Student: A leucine on a loop of Porphyromonas ribonuclease 3 sits amid several side chains of this nanobody. Here are both chains, numbered sequentially rather than by an antibody scheme.

Target: MLSDILGFKPSRIAFYELAFRHSSCSLVDDEGYRLNNERLEFLGDSVLATAISGYLYRQHPHWDEGDMSQRRSAIVKRQINNVVAKKLRLDRFLIVRGEISQMSSDIMGNTLEALIGAIYLDKGYQAAEKFVLTRFIPVFHELEDSLTDTTTNYKSLLLEWAQKHHLNLEFRLISEPKRAHGHFNYAVFVDGHRIGSGIGMNKKEAHQNAAHDALEKLKRARDYRQKKKSSSSSEPE

Starting binder: QLQLVESGGGLVQAGGSMRLSCAASRNHSDFVVGWHRQAPGKQRELVAKIMFGYLFYADSVKGRFTISRDNTKNTVYLQMNSLKVEDTAVYYCAAEDVYEREGYWGQGTQVTVSS

Predicted starting complex, target first:
Amino acid sequence: MLSDILGFKPSRIAFYELAFRHSSCSLVDDEGYRLNNERLEFLGDSVLATAISGYLYRQHPHWDEGDMSQRRSAIVKRQINNVVAKKLRLDRFLIVRGEISQMSSDIMGNTLEALIGAIYLDKGYQAAEKFVLTRFIPVFHELEDSLTDTTTNYKSLLLEWAQKHHLNLEFRLISEPKRAHGHFNYAVFVDGHRIGSGIGMNKKEAHQNAAHDALEKLKRARDYRQKKKSSSSSEPE
Amino acid sequence: QLQLVESGGGLVQAGGSMRLSCAASRNHSDFVVGWHRQAPGKQRELVAKIMFGYLFYADSVKGRFTISRDNTKNTVYLQMNSLKVEDTAVYYCAAEDVYEREGYWGQGTQVTVSS
């Protein structure tokens, strides 16, 4: 549902239908003008930039203009817009001619900007700003943290365990998300036997949770065996 | 599926320079790419990364190391200057698909800095 993405119920649904209308599916009005999301994209670009500027001003009261401009340039990028749009699964609402998988990734980011423009027209700036702060900014921070977190890398730990024991490890997709805020479900197999499962908002998270589940089950099995060994002579593990 | 292959490691004197390369099996321009290292007895740590033109460096290597990429060759580089003994580690190339959120790692290349 679109309202799950927005965090509110739209009032003027026509703005949102237009925001999701790619130029390949333009309508024509009574005067012969094309109706698509391009004008909303133009508006939304400015609203997004304003919301990010306000965010930086409040979060970094001692930064000068140069610091804020450099940071804003890192946040407000075409590629970041595309990732945010994909994470929100805006593809499900897109009115477009052709296969989405064969389209430029920029169509997704353009749709996000058009959506921000629609929110602005429907609910005003404060609603658009809240959407940016709650839906856009967290995705940027997640991307900024890519490749930095190794302290809870359960998939790597499970792979090391499997390699040490000469076992074949495989992650298998059980289900994909069907709606906004849906999740991937993966199971992990060792030599064809399921040893764990997990869900996540993306493939990486689902794999990590499946690996975590598997490692916990292996730990319980090891602790049980060690408990039995402590009632007789045993080798340490 | 993305395969990453590191090259350029080896033995170098303290104060010297070395360039690591990481060739990808296909275009990865939409990936966050970077280098990690793991010294003996320590956890793997991020050394440097590129996120859509944004460059990050660990404090221990700022001013000495430079990460770059050549998308026409699907290759990421790590130029390491003013090397110190504490830079001795296995260096791993890493990439993460921002859309699928799946991470990929190379097998690593040894860098040894002798005093």
């Amino acid at each position: 549902m679109l309202s799950d993405i927005l965090g509110f119920k739209p009032s003027r649904i026509a703005f949102y239908e237009l925001a999701f209308r790619h130029s390949s599916c333009s309508l024509v009005d009574d005067e012969g003008y094309r109706l698509n999301n391009e004008r909303l994209e133009f508006l939304g670009d400015s609203v997004l930039a304003t919301a990010i500027s306000g965010y930086l001003y409040r979060q970094h009261p001692h930064w000068d203009e140069g610091d804020m401009s450099q940071r804003r340039s890192a946040i407000v990028k075409r590629q970041i817009n595309n990732v945010v749009a994909k994470k929100l699964r805006l593809d499900r609402f897109l009115i477009v001619r052709g296969e989405i998988s064969q389209m430029s990734s920029d169509i997704m980011g353009n749709t996000l900007e058009a959506l921000i423009g629609a929110i602005y027209l429907d609910k005003g700036y404060q609603a658009a700003e809240k959407f940016v702060l709650t839906r856009f900014i967290p995705v940027f921070h997640e991307l900024e943290d890519s490749l930095t977190d190794t302290t809870t890398n359960y998939k790597s730990l499970l792979l090391e365990w499997a390699q040490k024991h000469h076992l074949n490890l495989e992650f298998r997709l059980i289900s994909e998300p069907k709606r906004a805020h849906g999740h991937f479900n993966y199971a992990v197999f060792v030599d064809g036997h399921r040893i764990g499962s997990g869900i996540g908002m993306n493939k990486k998270e689902a794999h990590q949770n499946a690996a975590h589940d598997a490692l916990e089950k292996l730990k319980r099995a090891r602790d049980y065996r060690q408990k039995k060994k402590s009632s007789s002579s045993s080798e340490p593990e | 599926q993305l395969q990453l292959v590191e090259s350029g490691g080896g033995l170098v004197q303290a104060g010297g320079s070395m360039r690591l390369s990481c060739a990808a099996s296909r275009n990865h321009s939409d990936f966050v790419v970077g280098w990690h290292r793991q010294a003996p007895g320590k956890q793997r740590e991020l050394v440097a990364k590129i996120m859509f033109g944004y460059l990050f460096y660990a404090d221990s290597v700022k001013g000495r190391f430079t990460i770059s990429r050549d998308n026409t060759k699907n290759t990421v580089y790590l130029q390491m200057n003013s090397l110190k003994v504490e830079d001795t580690a296995v260096y791993y190339c890493a990439a993460e698909d921002v859309y699928e959120r799946e991470g990929y790692w190379g097998q690593g290349t040894q860098v040894t800095v002798s005093s």

How are the mutants compared?

Tutor: Each is set against the incumbent, the best design so far. The structures, and every verdict of stronger, weaker or unchanged binding, are computed rather than measured.

Student: Does F52I with E96Q weaken the interaction?

Tutor: Yes, predicted binding weakens greatly. The binder's F52, in CDR2, rests against target Q79 and I80, while E96, in CDR3, hydrogen-bonds to target S146 and forms a salt bridge with K204. Without that ring and that charge the mutant has no reliable placement, but neither mutation can be blamed alone.

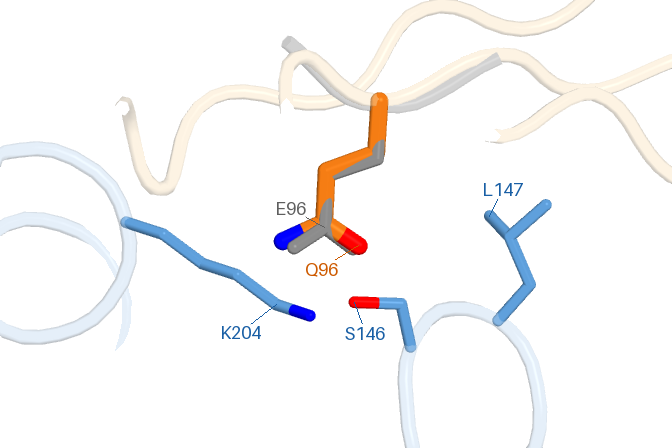
E96Q is laid onto the incumbent's pose near target S146, L147 and K204, with the old side chain gray, the new one orange and target residues blue. The close-ups each come from a single predicted structure, whose polar contacts are dashed; the text counts only contacts that most of the models share.

Student: Is the binder improved by E96Y?

Tutor: It appears so in the model. Tyrosine gives up the salt bridge to target K204, but lies against E142, S146 and the loop leucine, L147, and hydrogen-bonds to E142. Elsewhere, binder D30 gains a salt bridge to target K86, and binder V32 and F52 reach target L143. This mutant becomes the incumbent.

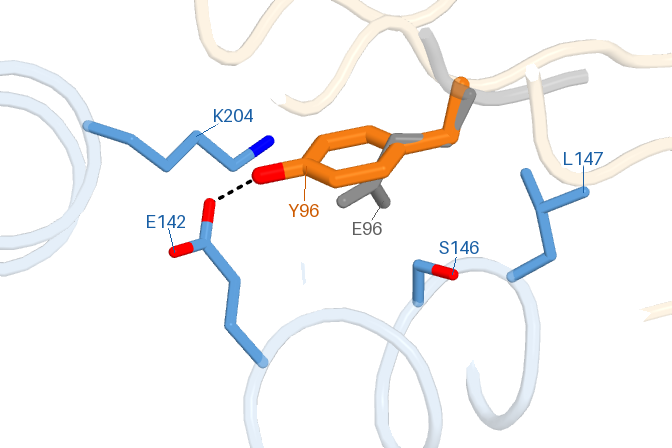
E96Y is shown with target E142, S146, L147 and K204.

Student: Would it bind better or worse after Y96D?

Tutor: Much worse, by prediction, with no dependable pose. Aspartate is probably too short to replace the ring's contacts, and brings negative charge near target E142. Charge alone is an incomplete explanation, since the longer glutamate does dock.

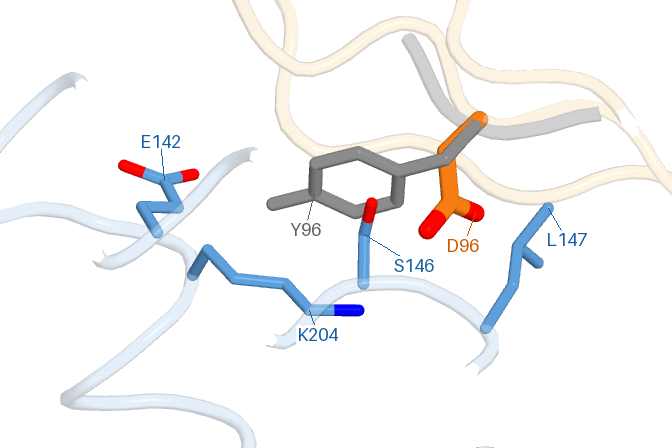
Y96D is laid onto the incumbent's pose beside target E142, S146 and L147.

Student: Does Y96F weaken the interaction?

Tutor: Yes, it is predicted to. Phenylalanine still meets target S146 and L147, but loses both the hydrogen bond and the packing with E142. Only the hydroxyl differs, which suggests that it contributes beyond the ring itself. Y96 stays.

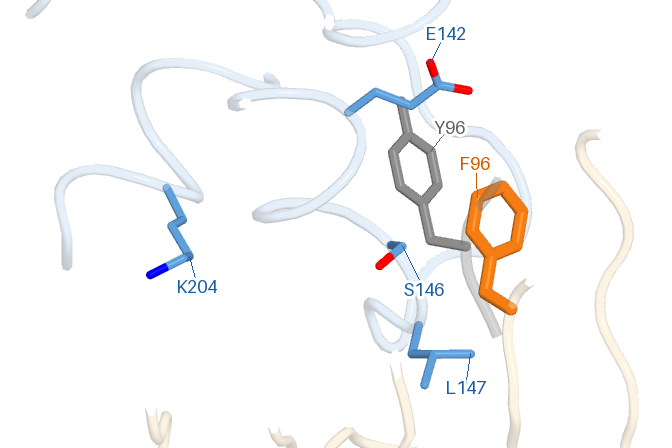
Y96F is shown with target E142, S146, L147 and K204.

Student: Is the binder improved by A94Q?

Tutor: It appears not; computed binding worsens sharply, and no convincing complex forms. The small A94, at the start of CDR3, touches target L147. A longer, polar glutamine probably finds no room against that leucine.

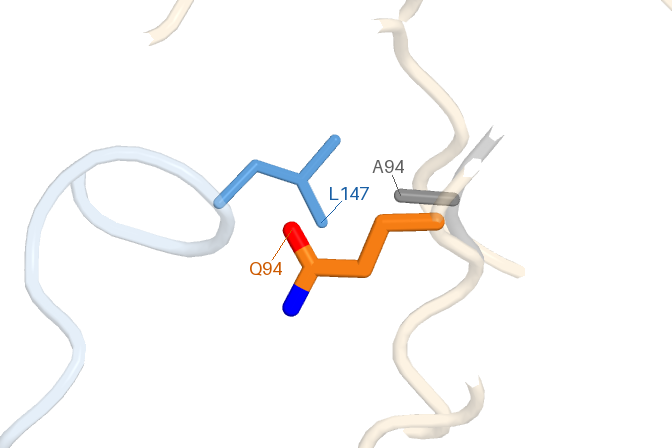
A94Q is shown beside target L147.

Student: Would binding be better or worse after M51G with R101P?

Tutor: Far worse, the prediction says, and the placement becomes uncertain. Binder M51, in CDR2, covers target F140, L143 and E144, while R101, in CDR3, forms a salt bridge with target E142. Glycine removes a hydrophobic side chain, and proline removes a charge and constrains the backbone. Either could contribute.

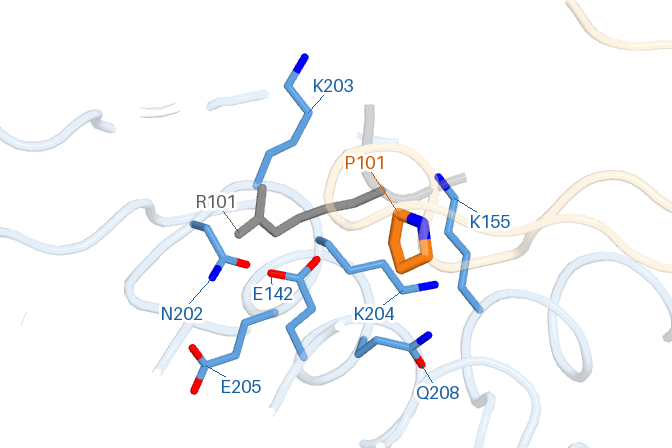
R101P is laid onto the incumbent's pose, with target residues including E142, N202 and K204.

Student: Does V98W weaken the interaction?

Tutor: Yes, severely in the model, leaving no trustworthy pose. Binder V98 nestles among target V83, K87, E142 and L143, and its backbone hydrogen-bonds to K87. Tryptophan is likely too bulky for this space between helices.

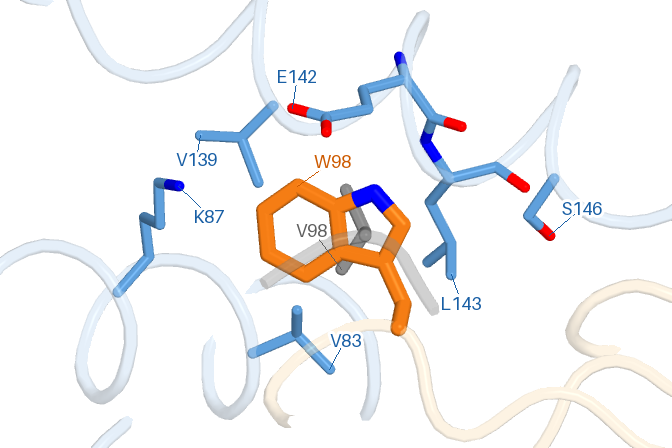
V98W is shown among target V83, K87, V139, E142, L143 and S146.

Student: Is the binder improved by D30Q with V33Y?

Tutor: It appears not; predicted binding worsens. Both lie in CDR1. Glutamine loses the salt bridge to target K86, while position 33 only grazes target L147 before and after. The binder shifts, separating its V32 from target L143 and its V98 from target E142. The lost charge pair is a plausible cause, though it is not isolated.

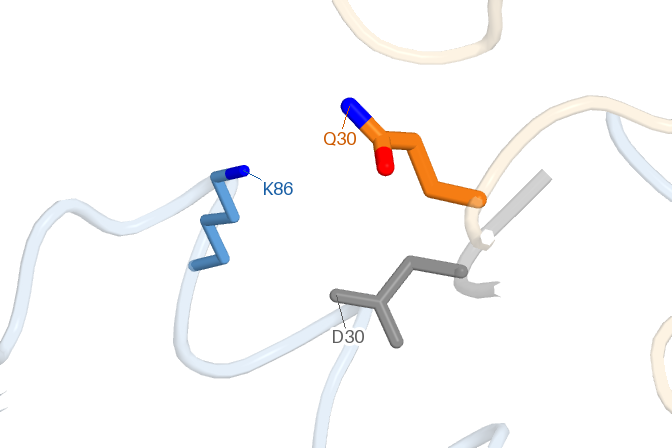
D30Q is shown beside target K86.

Student: Would it bind better or worse after K49Q?

Tutor: Much worse, as computed, with no settled pose. Binder K49, in CDR2, hydrogen-bonds to the backbone of target E144 and S146, where a helix gives way to the loop. Exposed carbonyls at a helix end suit a positive amine, which the shorter, neutral glutamine probably cannot replace.

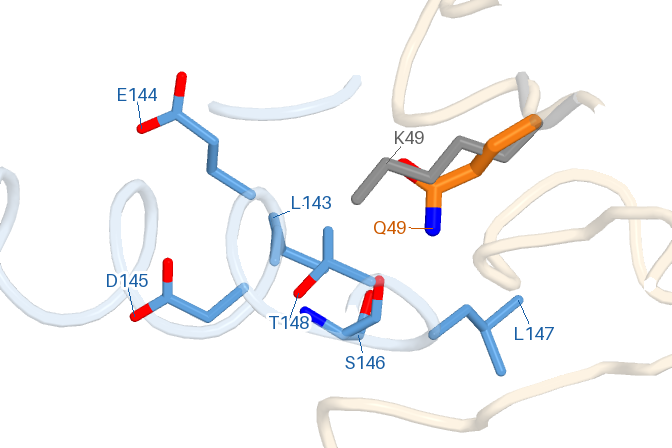
K49Q is laid onto the incumbent's pose beside target residues L143 through T148.

Student: Does R101P alone weaken the interaction?

Tutor: Yes, predicted binding falls, though less than with M51G added, which points to a role for the methionine. Proline loses the salt bridge to target E142. Other contacts go too: binder D30 with target K86, binder V32 with target L143, and binder L46 with target L147. Its backbone constraint may therefore disturb the wider fit.

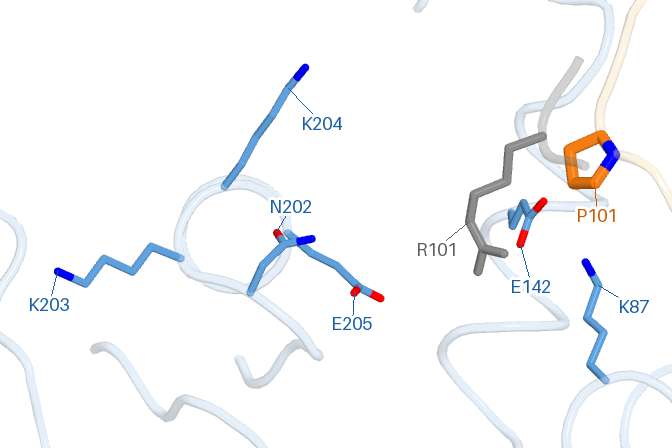
R101P is shown with target K87, E142 and N202 through E205.

Student: Is the binder improved by Y54W with F56K?

Tutor: It appears so, and the predicted gain is large. The contacts do not explain it. Binder Y54 only brushes target A74, neither new CDR2 residue holds a steady contact, and binder L46 loses its packing against target L147. Both mutations pass into the new incumbent.

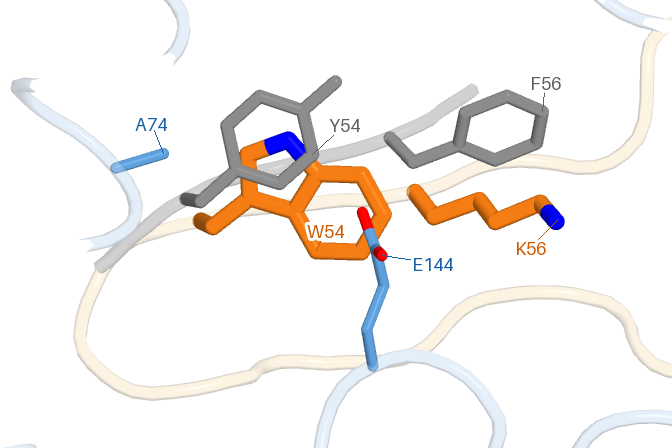
Y54W and F56K are shown with target A74 and E144.

Student: Would it bind better or worse after Y99S?

Tutor: Far worse, according to the model. The binder's Y99, in CDR3, lies across target V83, K86 and K87, which serine hardly reaches. Lysine stems are hydrocarbon, so together with the valine they probably make a good bed for a ring. Binder V98 trades target K87 for V83 and V139, evidently without making up the loss.

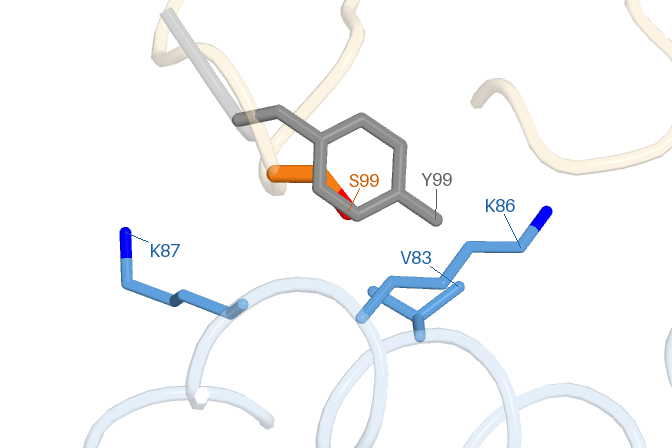
Y99S is shown with target V83, K86 and K87.

Student: Does V33M with R101P weaken the interaction?

Tutor: Yes, computed binding drops steeply, and no reliable pose remains. Binder V33 scarcely meets target L147, while proline again removes the arginine that pairs with target E142. Methionine may add to the damage, but the incumbent has changed since R101P alone, so that is uncertain.

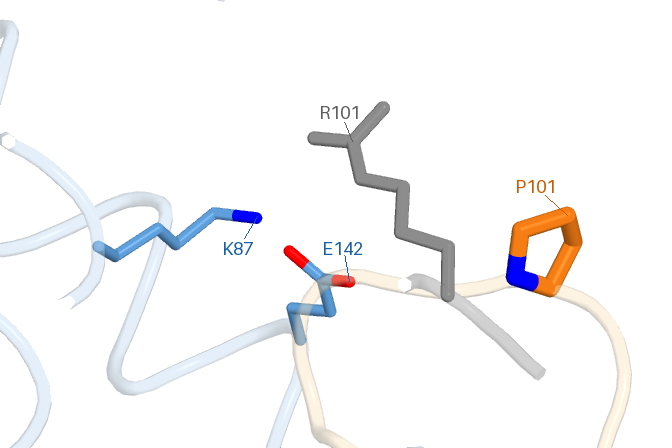
R101P is laid onto the incumbent's pose near target K87 and E142.

Student: Is the binder improved by V32M?

Tutor: It appears not; modelled binding is much worse, with no clear docking position. Binder V32, in CDR1, fits against target L143 and L147. Methionine is hydrophobic too, so its extra length or different shape is the likely problem.

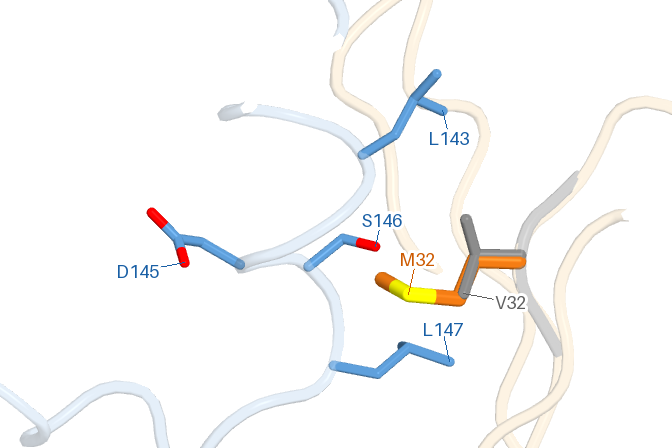
V32M is laid onto the incumbent's pose beside target L143, D145, S146 and L147.

Student: Would it bind better or worse after G103T?

Tutor: Better, by prediction, and the mutation is kept. Glycine at this CDR3 position has no lasting target contact, and threonine only skims target L147. It might steady the binder's loop, but the contacts alone explain little.

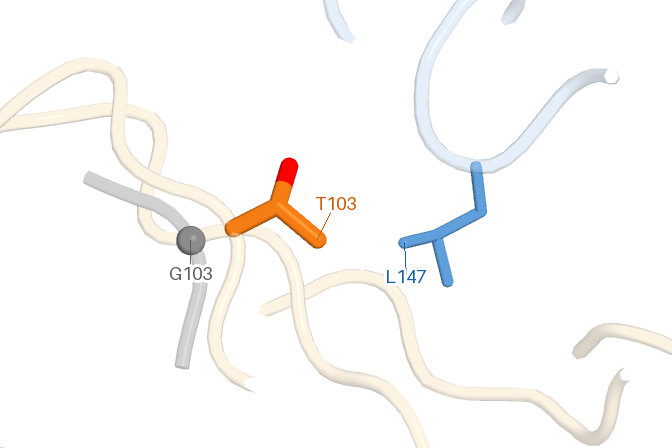
G103T is shown beside target L147.

Student: Does W54Y with R101T weaken the interaction?

Tutor: No, the predicted interaction is essentially unaffected, and the incumbent stays. Binder position 54 goes from faint contact with target A74 to no steady contact, and threonine loses the salt bridge to target E142. Unless the mutations offset each other, neither the tryptophan nor that bridge is essential. The cost of R101P may thus come mainly from proline itself.

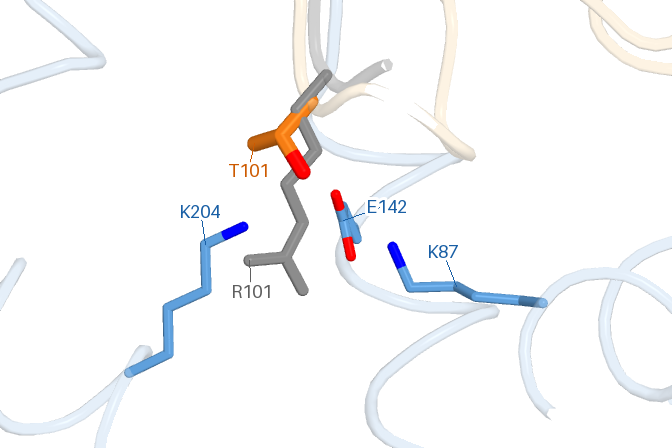
R101T is shown with target K87, E142 and K204.

Student: Which design ranks best overall?

Tutor: The one carrying Y54W, F56K, E96Y and G103T. It is predicted to bind far better than the start, with a confidently modelled interface.

Its sequence: QLQLVESGGGLVQAGGSMRLSCAASRNHSDFVVGWHRQAPGKQRELVAKIMFGWLKYADSVKGRFTISRDNTKNTVYLQMNSLKVEDTAVYYCAAYDVYERETYWGQGTQVTVSS

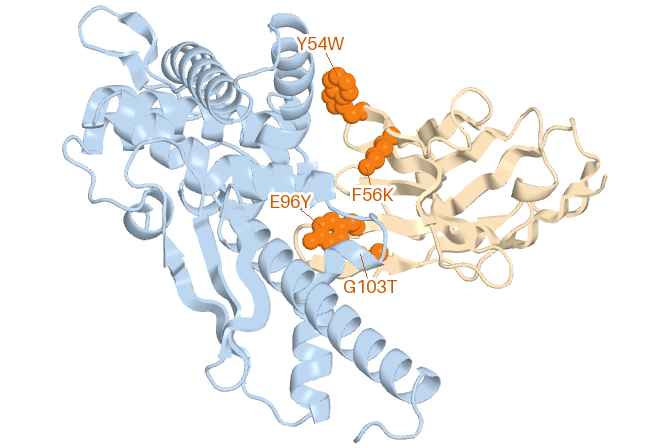
The whole final complex shows the target in pale blue and the binder in pale orange, with side chains that differ from the start as orange spheres.

Student: So what does this target want from a binder?

Tutor: The predictions favor a close fit around target L143 and L147, made by compact binder residues at V32, A94 and V98, with hydrophobic M51 and F52 alongside. The binder's framework H36 also touches target L147 and hydrogen-bonds to its backbone, though no mutant tests it.

They favor tyrosine at binder position 96, with its hydroxyl on target E142, and at 99, across target V83, K86 and K87. Binder K49 should keep its amine for the target backbone, and D30 probably helps by pairing with target K86. The binder's W54 and K56, as a pair, and T103 are also favored, for unclear reasons.

On the binder, the predictions argue against bulk at 32, 94 or 98, a much smaller side chain at 51, 96 or 99, glutamine at 49, and proline at 101.